Scientist: The target is a urease accessory protein from Geodermatophilaceae: MTYDALAGSVRLLDGAPPADTARLSRRVRHLPLAVDRDGDVAVTLWLRRGVSGAAQLDVHVLERTSGGWRVLGGGGGAGDDVLRARPSLAELGAAAVSSDGGGVRRSDRGLLPSRSGSWISYAGVRAAQEVAALRVGTRLLPVAGHGCAVVVWTRRPPRVTALDAAGAPVGAVPVGSRVRW

The starting binder is: MRFDFYRYSVEEPGLSLESILEGVPEEEFTEKDYLFMLESIANMFEIVGPKNRSLRRLLRIVLRRYRRFLRRRR

This is the structural model for those sequences.
Amino acid sequence: MTYDALAGSVRLLDGAPPADTARLSRRVRHLPLAVDRDGDVAVTLWLRRGVSGAAQLDVHVLERTSGGWRVLGGGGGAGDDVLRARPSLAELGAAAVSSDGGGVRRSDRGLLPSRSGSWISYAGVRAAQEVAALRVGTRLLPVAGHGCAVVVWTRRPPRVTALDAAGAPVGAVPVGSRVRW
Amino acid sequence: MRFDFYRYSVEEPGLSLESILEGVPEEEFTEKDYLFMLESIANMFEIVGPKNRSLRRLLRIVLRRYRRFLRRRR
Repeated sequence: MTYDALAGSVRLLDGAPPADTARLSRRVRHLPLAVDRDGDVAVTLWLRRGVSGAAQLDVHVLERTSGGWRVLGGGGGAGDDVLRARPSLAELGAAAVSSDGGGVRRSDRGLLPSRSGSWISYAGVRAAQEVAALRVGTRLLPVAGHGCAVVVWTRRPPRVTALDAAGAPVGAVPVGSRVRW
Repeated sequence: MRFDFYRYSVEEPGLSLESILEGVPEEEFTEKDYLFMLESIANMFEIVGPKNRSLRRLLRIVLRRYRRFLRRRR
């Protein structure tokens, strides 16, 4: 089966659940880990098996158009850490760690053409065992058993708070470093 | 967790990998790095199409470098 980033991302955006555990096999070569949506922009996170057998993470950034969702770009990196045991809060020394992130520019085909060329930004998150969800501004993102999440935004980086299973705050998750990508 | 080894956009899909190839000394690349680059290029072809000229050029560069690496590792 050929990898189809758009179709897979649309399934997540339509409510298909991401995987709860980060396991790859001969049959499961592409595993959805997380999704975030902020209005007309979205990001999806995937784990896949590379040619060498090593794990790879892929991020796809999407923009809503009148014709549906479109992939604009994304990125990727090594995914081997995701296959390791999810760290506890004590082991991690924090509620979560976040990536430097990245960004892509809005296209001229979006729902708001005057926004063409502005940034869609994202960051990845690996949350400690004790974290069940992330509060991202006003929205709530469940965190699956593997601890991986992604956050998307179009203006200022959002305030992100890690929450335990009871909904109590565990700690802040800094996103949106000033690193240019 | 690192999402930032490579980047792509549908407009300039190979730009970030080209920058890495130009900015990092060749002797610092491992076999894992080359295989990761090849997998990343393959993934980008699925997204932007098999006839993308800049990705084709990038693929040839990475394959040439990988073949050179394999000859030297004996």

Colleague: All structures and binding changes here are computed, not measured.

Scientist: Might the binder's Y8->I swap be expected to weaken binding?

Colleague: Yes, poorer binding is expected. Y8 lies along target G73 to G75 and hydrogen-bonds to H60 and the G73 backbone. Isoleucine has neither the flat ring nor the hydroxyl, which may be why the variant cannot be placed reliably.

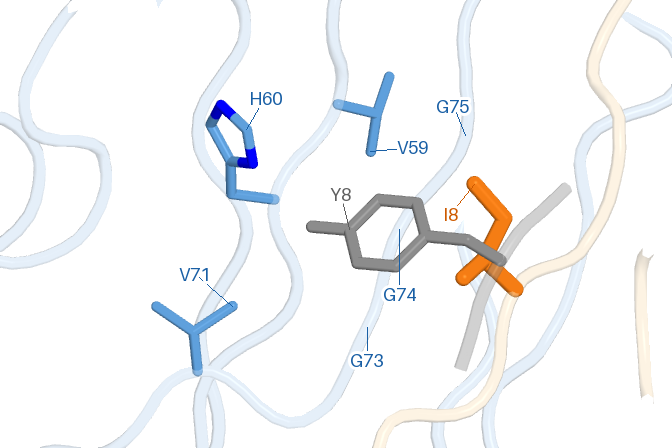
Y8->I near target H60 and G73 to G75, with the old side chain gray, the new one orange and target residues blue. In every panel, a dashed line is a polar contact in that particular model; a bond that most other predictions lack is treated as absent in the text.

Scientist: Is R7->K expected to raise or lower affinity?

Colleague: Neither, so the parent stays. R7, on the binder's strand, hydrogen-bonds to the target's G101 backbone and touches G102 and W181. Lysine keeps the charge but only grazes the area, suggesting those contacts are dispensable.

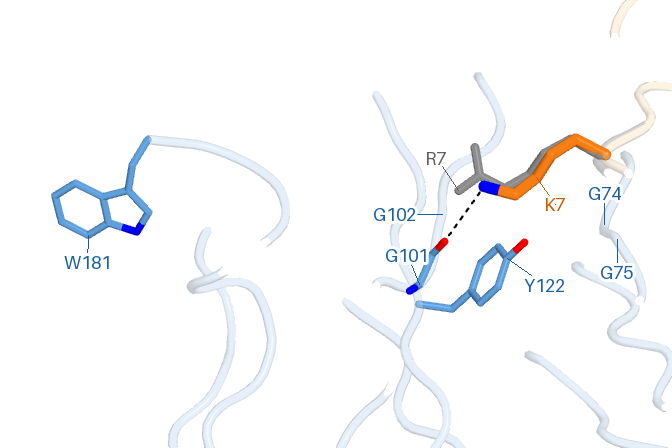
R7->K near target G101, G102, Y122 and W181.

Scientist: Would you expect R7->K + K32->F + N43->K to help engagement?

Colleague: No, it should hinder it, and the pose becomes uncertain. In the binder's second helix, K32 has no steady contact, while N43 rests against target R48, which might repel a lysine. R7->K alone is neutral, but the other swaps cannot be separated.

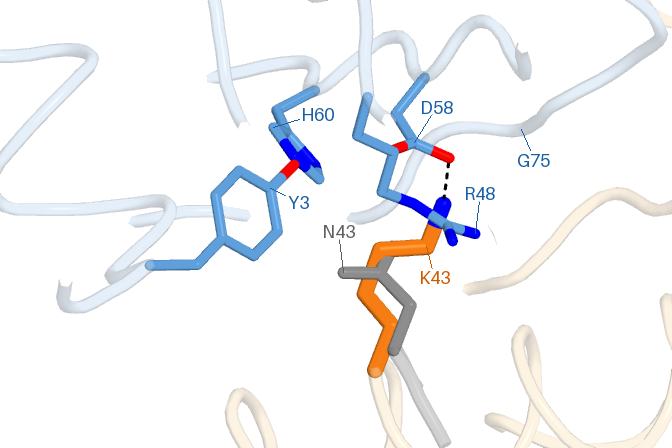
N43->K near target R48, D58 and H60.

Scientist: True or false: Y6->N binds about as well as the parent.

Colleague: False; it is predicted to bind worse, with no dependable pose. Y6 covers target G75 and G76, pairs backbones with G76 and hydrogen-bonds to D58. Glycines leave the backbone exposed for a ring to lie on, and asparagine is probably too small to substitute.

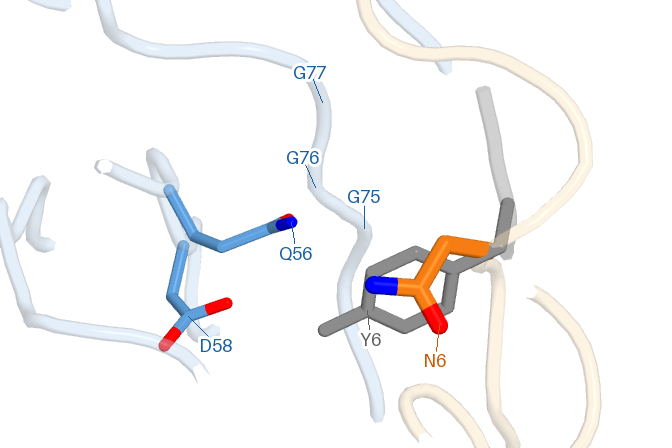
Y6->N near target D58, G75 and G76.

Scientist: Might R7->N + L15->E bind more poorly?

Colleague: No, it should bind better, and it becomes the parent. N7 trades arginine's contacts for a hydrogen bond to target Y122, while position 15, in the first helix, has no steady contact either way. The new bond may help, though neither swap is isolated. Binder Y6 loses its bond to target D58, so that bond seems optional.

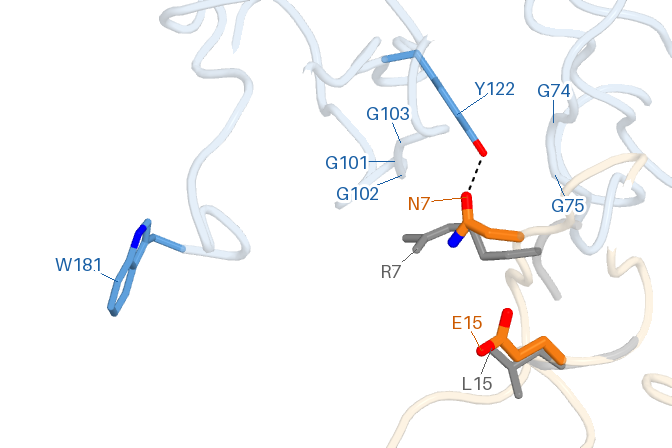
R7->N + L15->E, with target G101, G102, Y122 and W181 drawn.

Scientist: Should M44->H enhance or reduce affinity?

Colleague: It is expected to reduce it, and the model cannot settle on a pose. M44, in the second helix, has no steady target contact. A polar ring might disturb the binder's own packing.

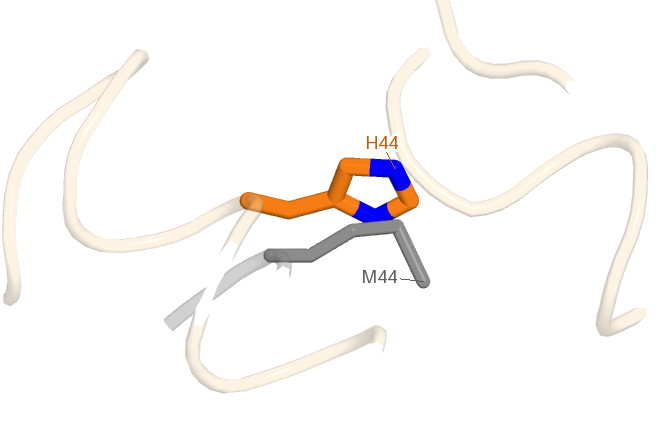
M44->H, with no target residue close enough to draw.

Scientist: Would you expect F3->W to help?

Colleague: No, predicted engagement seems unaffected, and the parent stays. Here F3, in the binder's opening loop, has no steady contact. Tryptophan reaches target L45, L57, S99 and G124, and binder M1 and F5 gain contacts, but binder F36 leaves target G77. More contact brings no clear benefit.

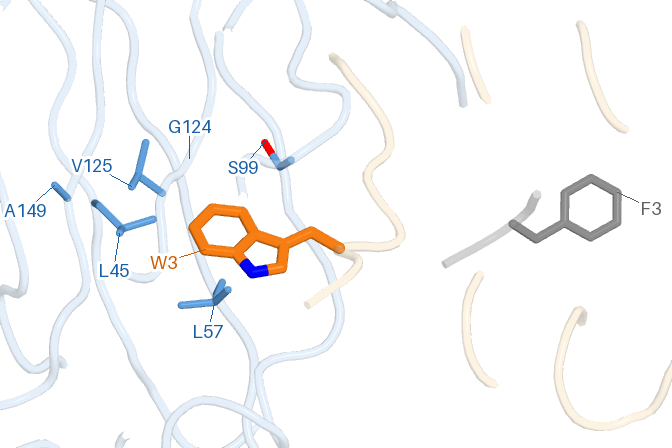
F3->W near target L45, L57, S99 and G124, with the old binder laid onto the new pose.

Scientist: Y8->L and the parent bind about equally: true or false?

Colleague: False; predicted binding is far worse, with no trustworthy pose. Like isoleucine, leucine cannot supply tyrosine's side-chain hydrogen bonds or lie flat across the target's glycines. Hydrophobicity alone seems insufficient.

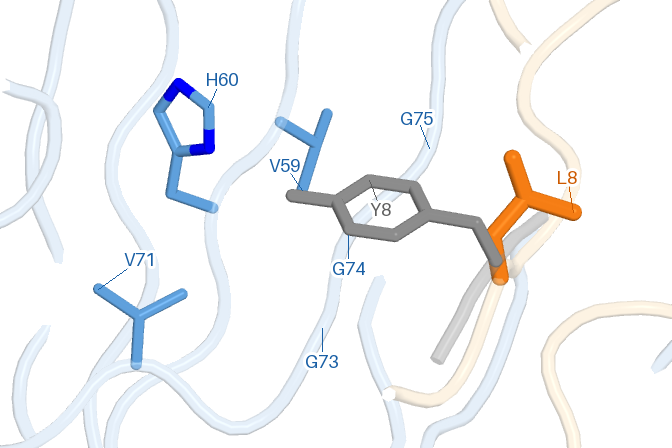
Y8->L near target H60 and G73 to G75.

Scientist: Might R2->L + E39->D + E46->G weaken binding?

Colleague: No, binding should improve, and all three carry forward. The shorter D39, in the second helix, retains contact with target G50 and a hydrogen bond to S52. It gives up bonds to R48 and the S52 backbone, bonds to the V51 backbone and touches Q56. It may fit that loop better, but credit is uncertain, although positions 2 and 46 have little or no contact.

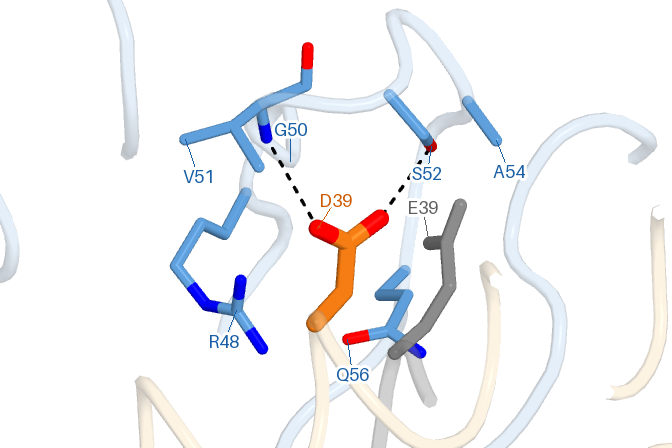
E39->D near target G50, V51, S52 and Q56.

Scientist: Is F5->R + F36->L + D39->P likely to raise or lower affinity?

Colleague: A large drop is predicted. F5 lies against target G76, G101 and Y122, F36 against Q56 and G77, and D39 bonds to the V51–S52 loop. Their replacements only skim the surface. Losing the rings and the acid could all matter, and proline may distort the helix.

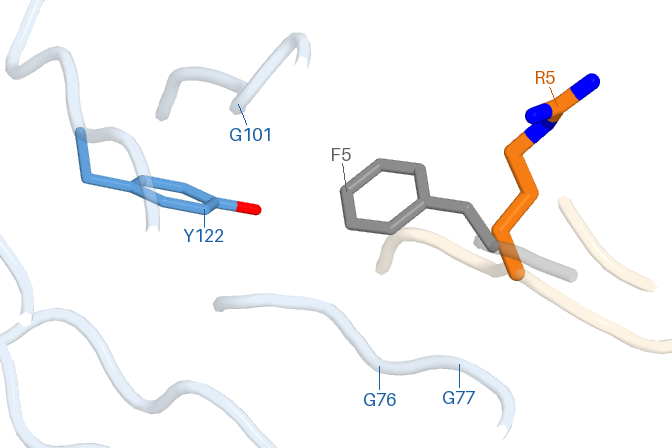
F5->R near target G76, G77, G101 and Y122.

Scientist: Would E12->H help the binder engage?

Colleague: No, it should hinder it greatly, leaving the pose in doubt. E12 sits in a binder loop without steady target contact, so the contacts don't explain this.

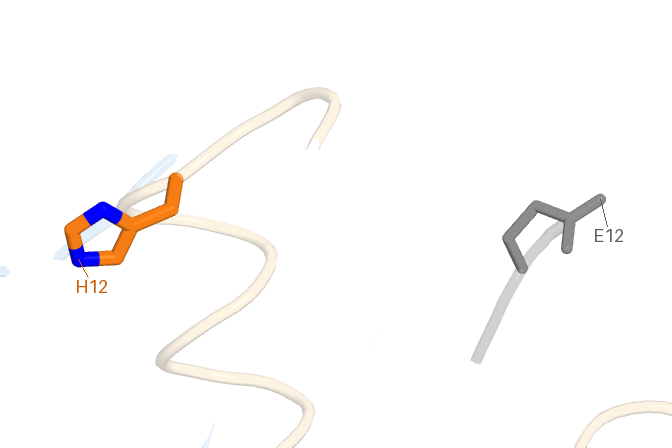
E12->H laid onto the earlier design's pose, with no target residue close enough to draw.

Scientist: Claim: D4->P binds about as well as the parent.

Colleague: False; it is predicted to bind far better and becomes the parent. D4 pairs backbones with target A78, whereas P4 nestles against G75, G101 and Y122. Binder F3 gains target L45 and L57, and binder M1 gains S99. Proline plausibly stiffens the loop in a shape that seats its neighbours. It also removes an acid that lies near target D100 in the starting design.

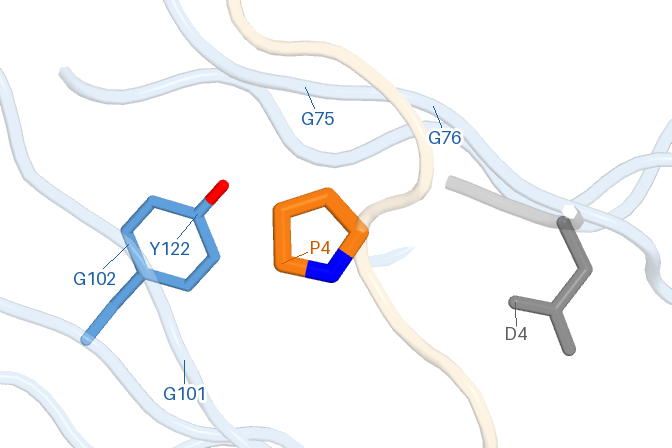
D4->P near target G75, G101 and Y122, with the old binder laid onto the new pose.

Scientist: Might F3->W + E12->H bind more poorly?

Colleague: Yes, far poorer binding is expected. W3 keeps phenylalanine's packing and adds target G124, but loses the backbone hydrogen bonds to S99, D100 and G101. Binder M1 also leaves S99. H12 makes no steady contact, yet that swap hurts alone in an earlier round, so tryptophan cannot take all the blame.

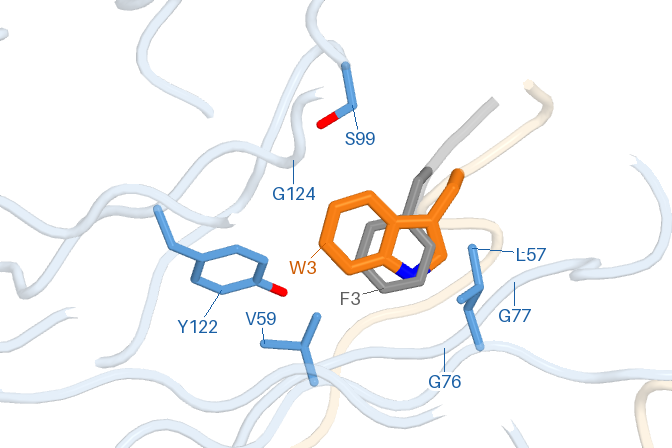
F3->W near target L57, V59, S99 and G124.

Scientist: Is N7->F expected to enhance or reduce affinity?

Colleague: To reduce it sharply. The ring touches target G102 but forfeits the hydrogen bond to Y122, while binder M1 and F3 lose contacts. Since arginine, lysine and asparagine are all tolerated, this position seems to prefer a polar side chain.

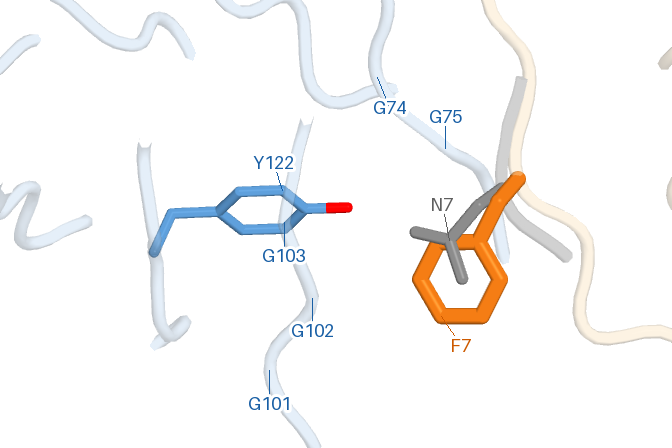
N7->F near target G102 and Y122.

Scientist: Would you expect F3->W + I47->Q to help?

Colleague: No, it should hinder engagement severely. W3 loses the backbone bonds and its hold on target L45 and V59. In the second helix, the polar Q47 keeps target H60 but loses A5. Binder P4 and Y8 also shed contacts, suggesting a wider shift that either swap could cause.

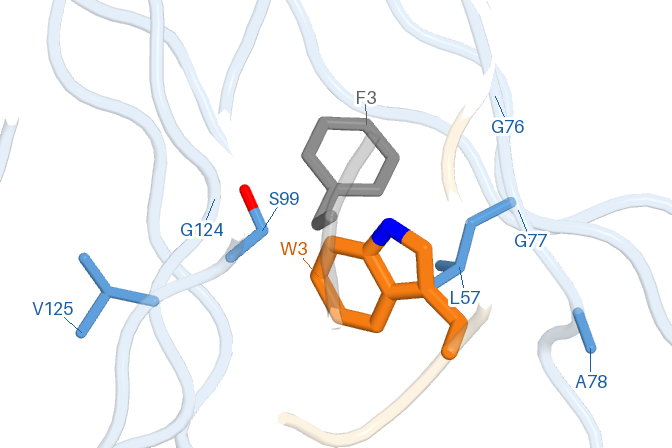
F3->W near target L57, S99 and G124, with the old binder laid onto the new pose.

Scientist: True or false: S9->G + E11->D + D39->P leaves binding about equal.

Colleague: False; it should be far worse, and no convincing pose emerges. Binder loop residues S9 and E11 have little or no contact, though glycine could loosen that loop. Proline cannot make D39's side-chain bonds to target V51 and S52, but its effect is not isolated.

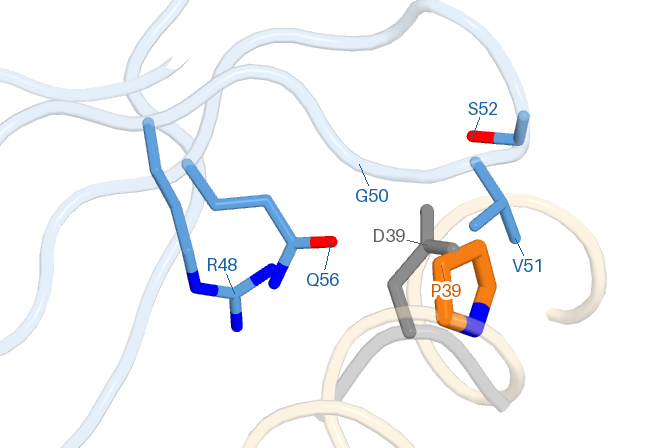
D39->P near target G50, V51, S52 and Q56, laid onto the earlier design's pose.

Scientist: Might F3->W + V10->R be expected to bind more poorly?

Colleague: Yes, far more poorly in the prediction. W3 merely brushes the target. R10 preserves valine's contacts with target V71 and L72, including the backbone pairing, but brings positive charge near target R70. Poor seating and repulsion may both contribute.

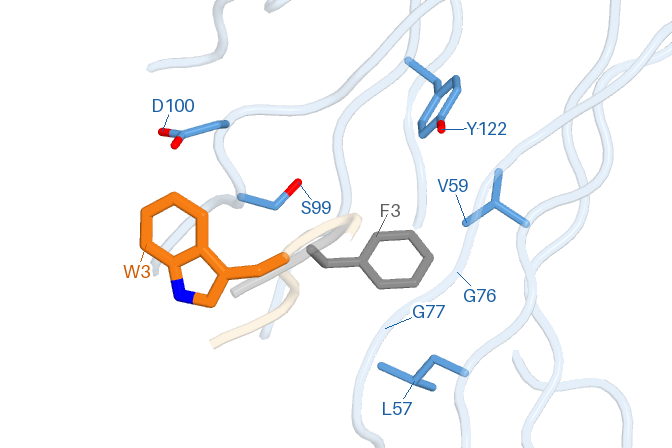
F3->W near target G76, G77, S99 and D100.

Scientist: Which design comes out best overall?

Colleague: The one carrying R2->L + D4->P + R7->N + L15->E + E39->D + E46->G, with a confidently modelled interface and far better predicted binding than the start: MLFPFYNYSVEEPGESLESILEGVPEEEFTEKDYLFMLDSIANMFGIVGPKNRSLRRLLRIVLRRYRRFLRRRR

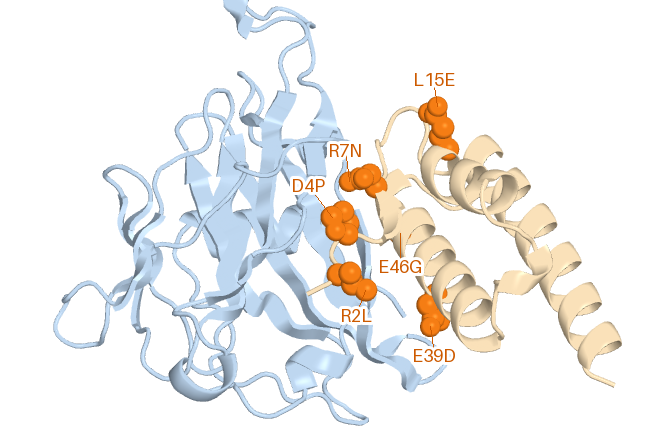
The final complex, with the target pale blue, the binder pale orange and side chains that differ from the start as orange spheres.

Scientist: What does this target want from a binder?

Colleague: The predictions favor backbone pairing along the target's L72 to G76 strand, with binder tyrosines 6 and 8 covering its glycines and Y8 bonding to target H60. They favor proline at binder position 4, helping seat F3 against target L45, L57 and V59, and a polar residue at 7, such as asparagine reaching target Y122. The best design also keeps F5 and V10 along that strand, while its helix presents F36 to target Q56 and G77, D39 to the V51–S52 loop, and I47 to A5 and H60.

On the binder, the predictions argue against isoleucine or leucine at 8, asparagine at 6, phenylalanine at 7, and histidine at 12 or 44, even though those two positions lack steady contacts. Tryptophan at 3 brings no gain alone and is doubtful once P4 is present. Proline at 39 and arginine at 5, 10 or lysine at 43 also look risky, though they appear only in combinations.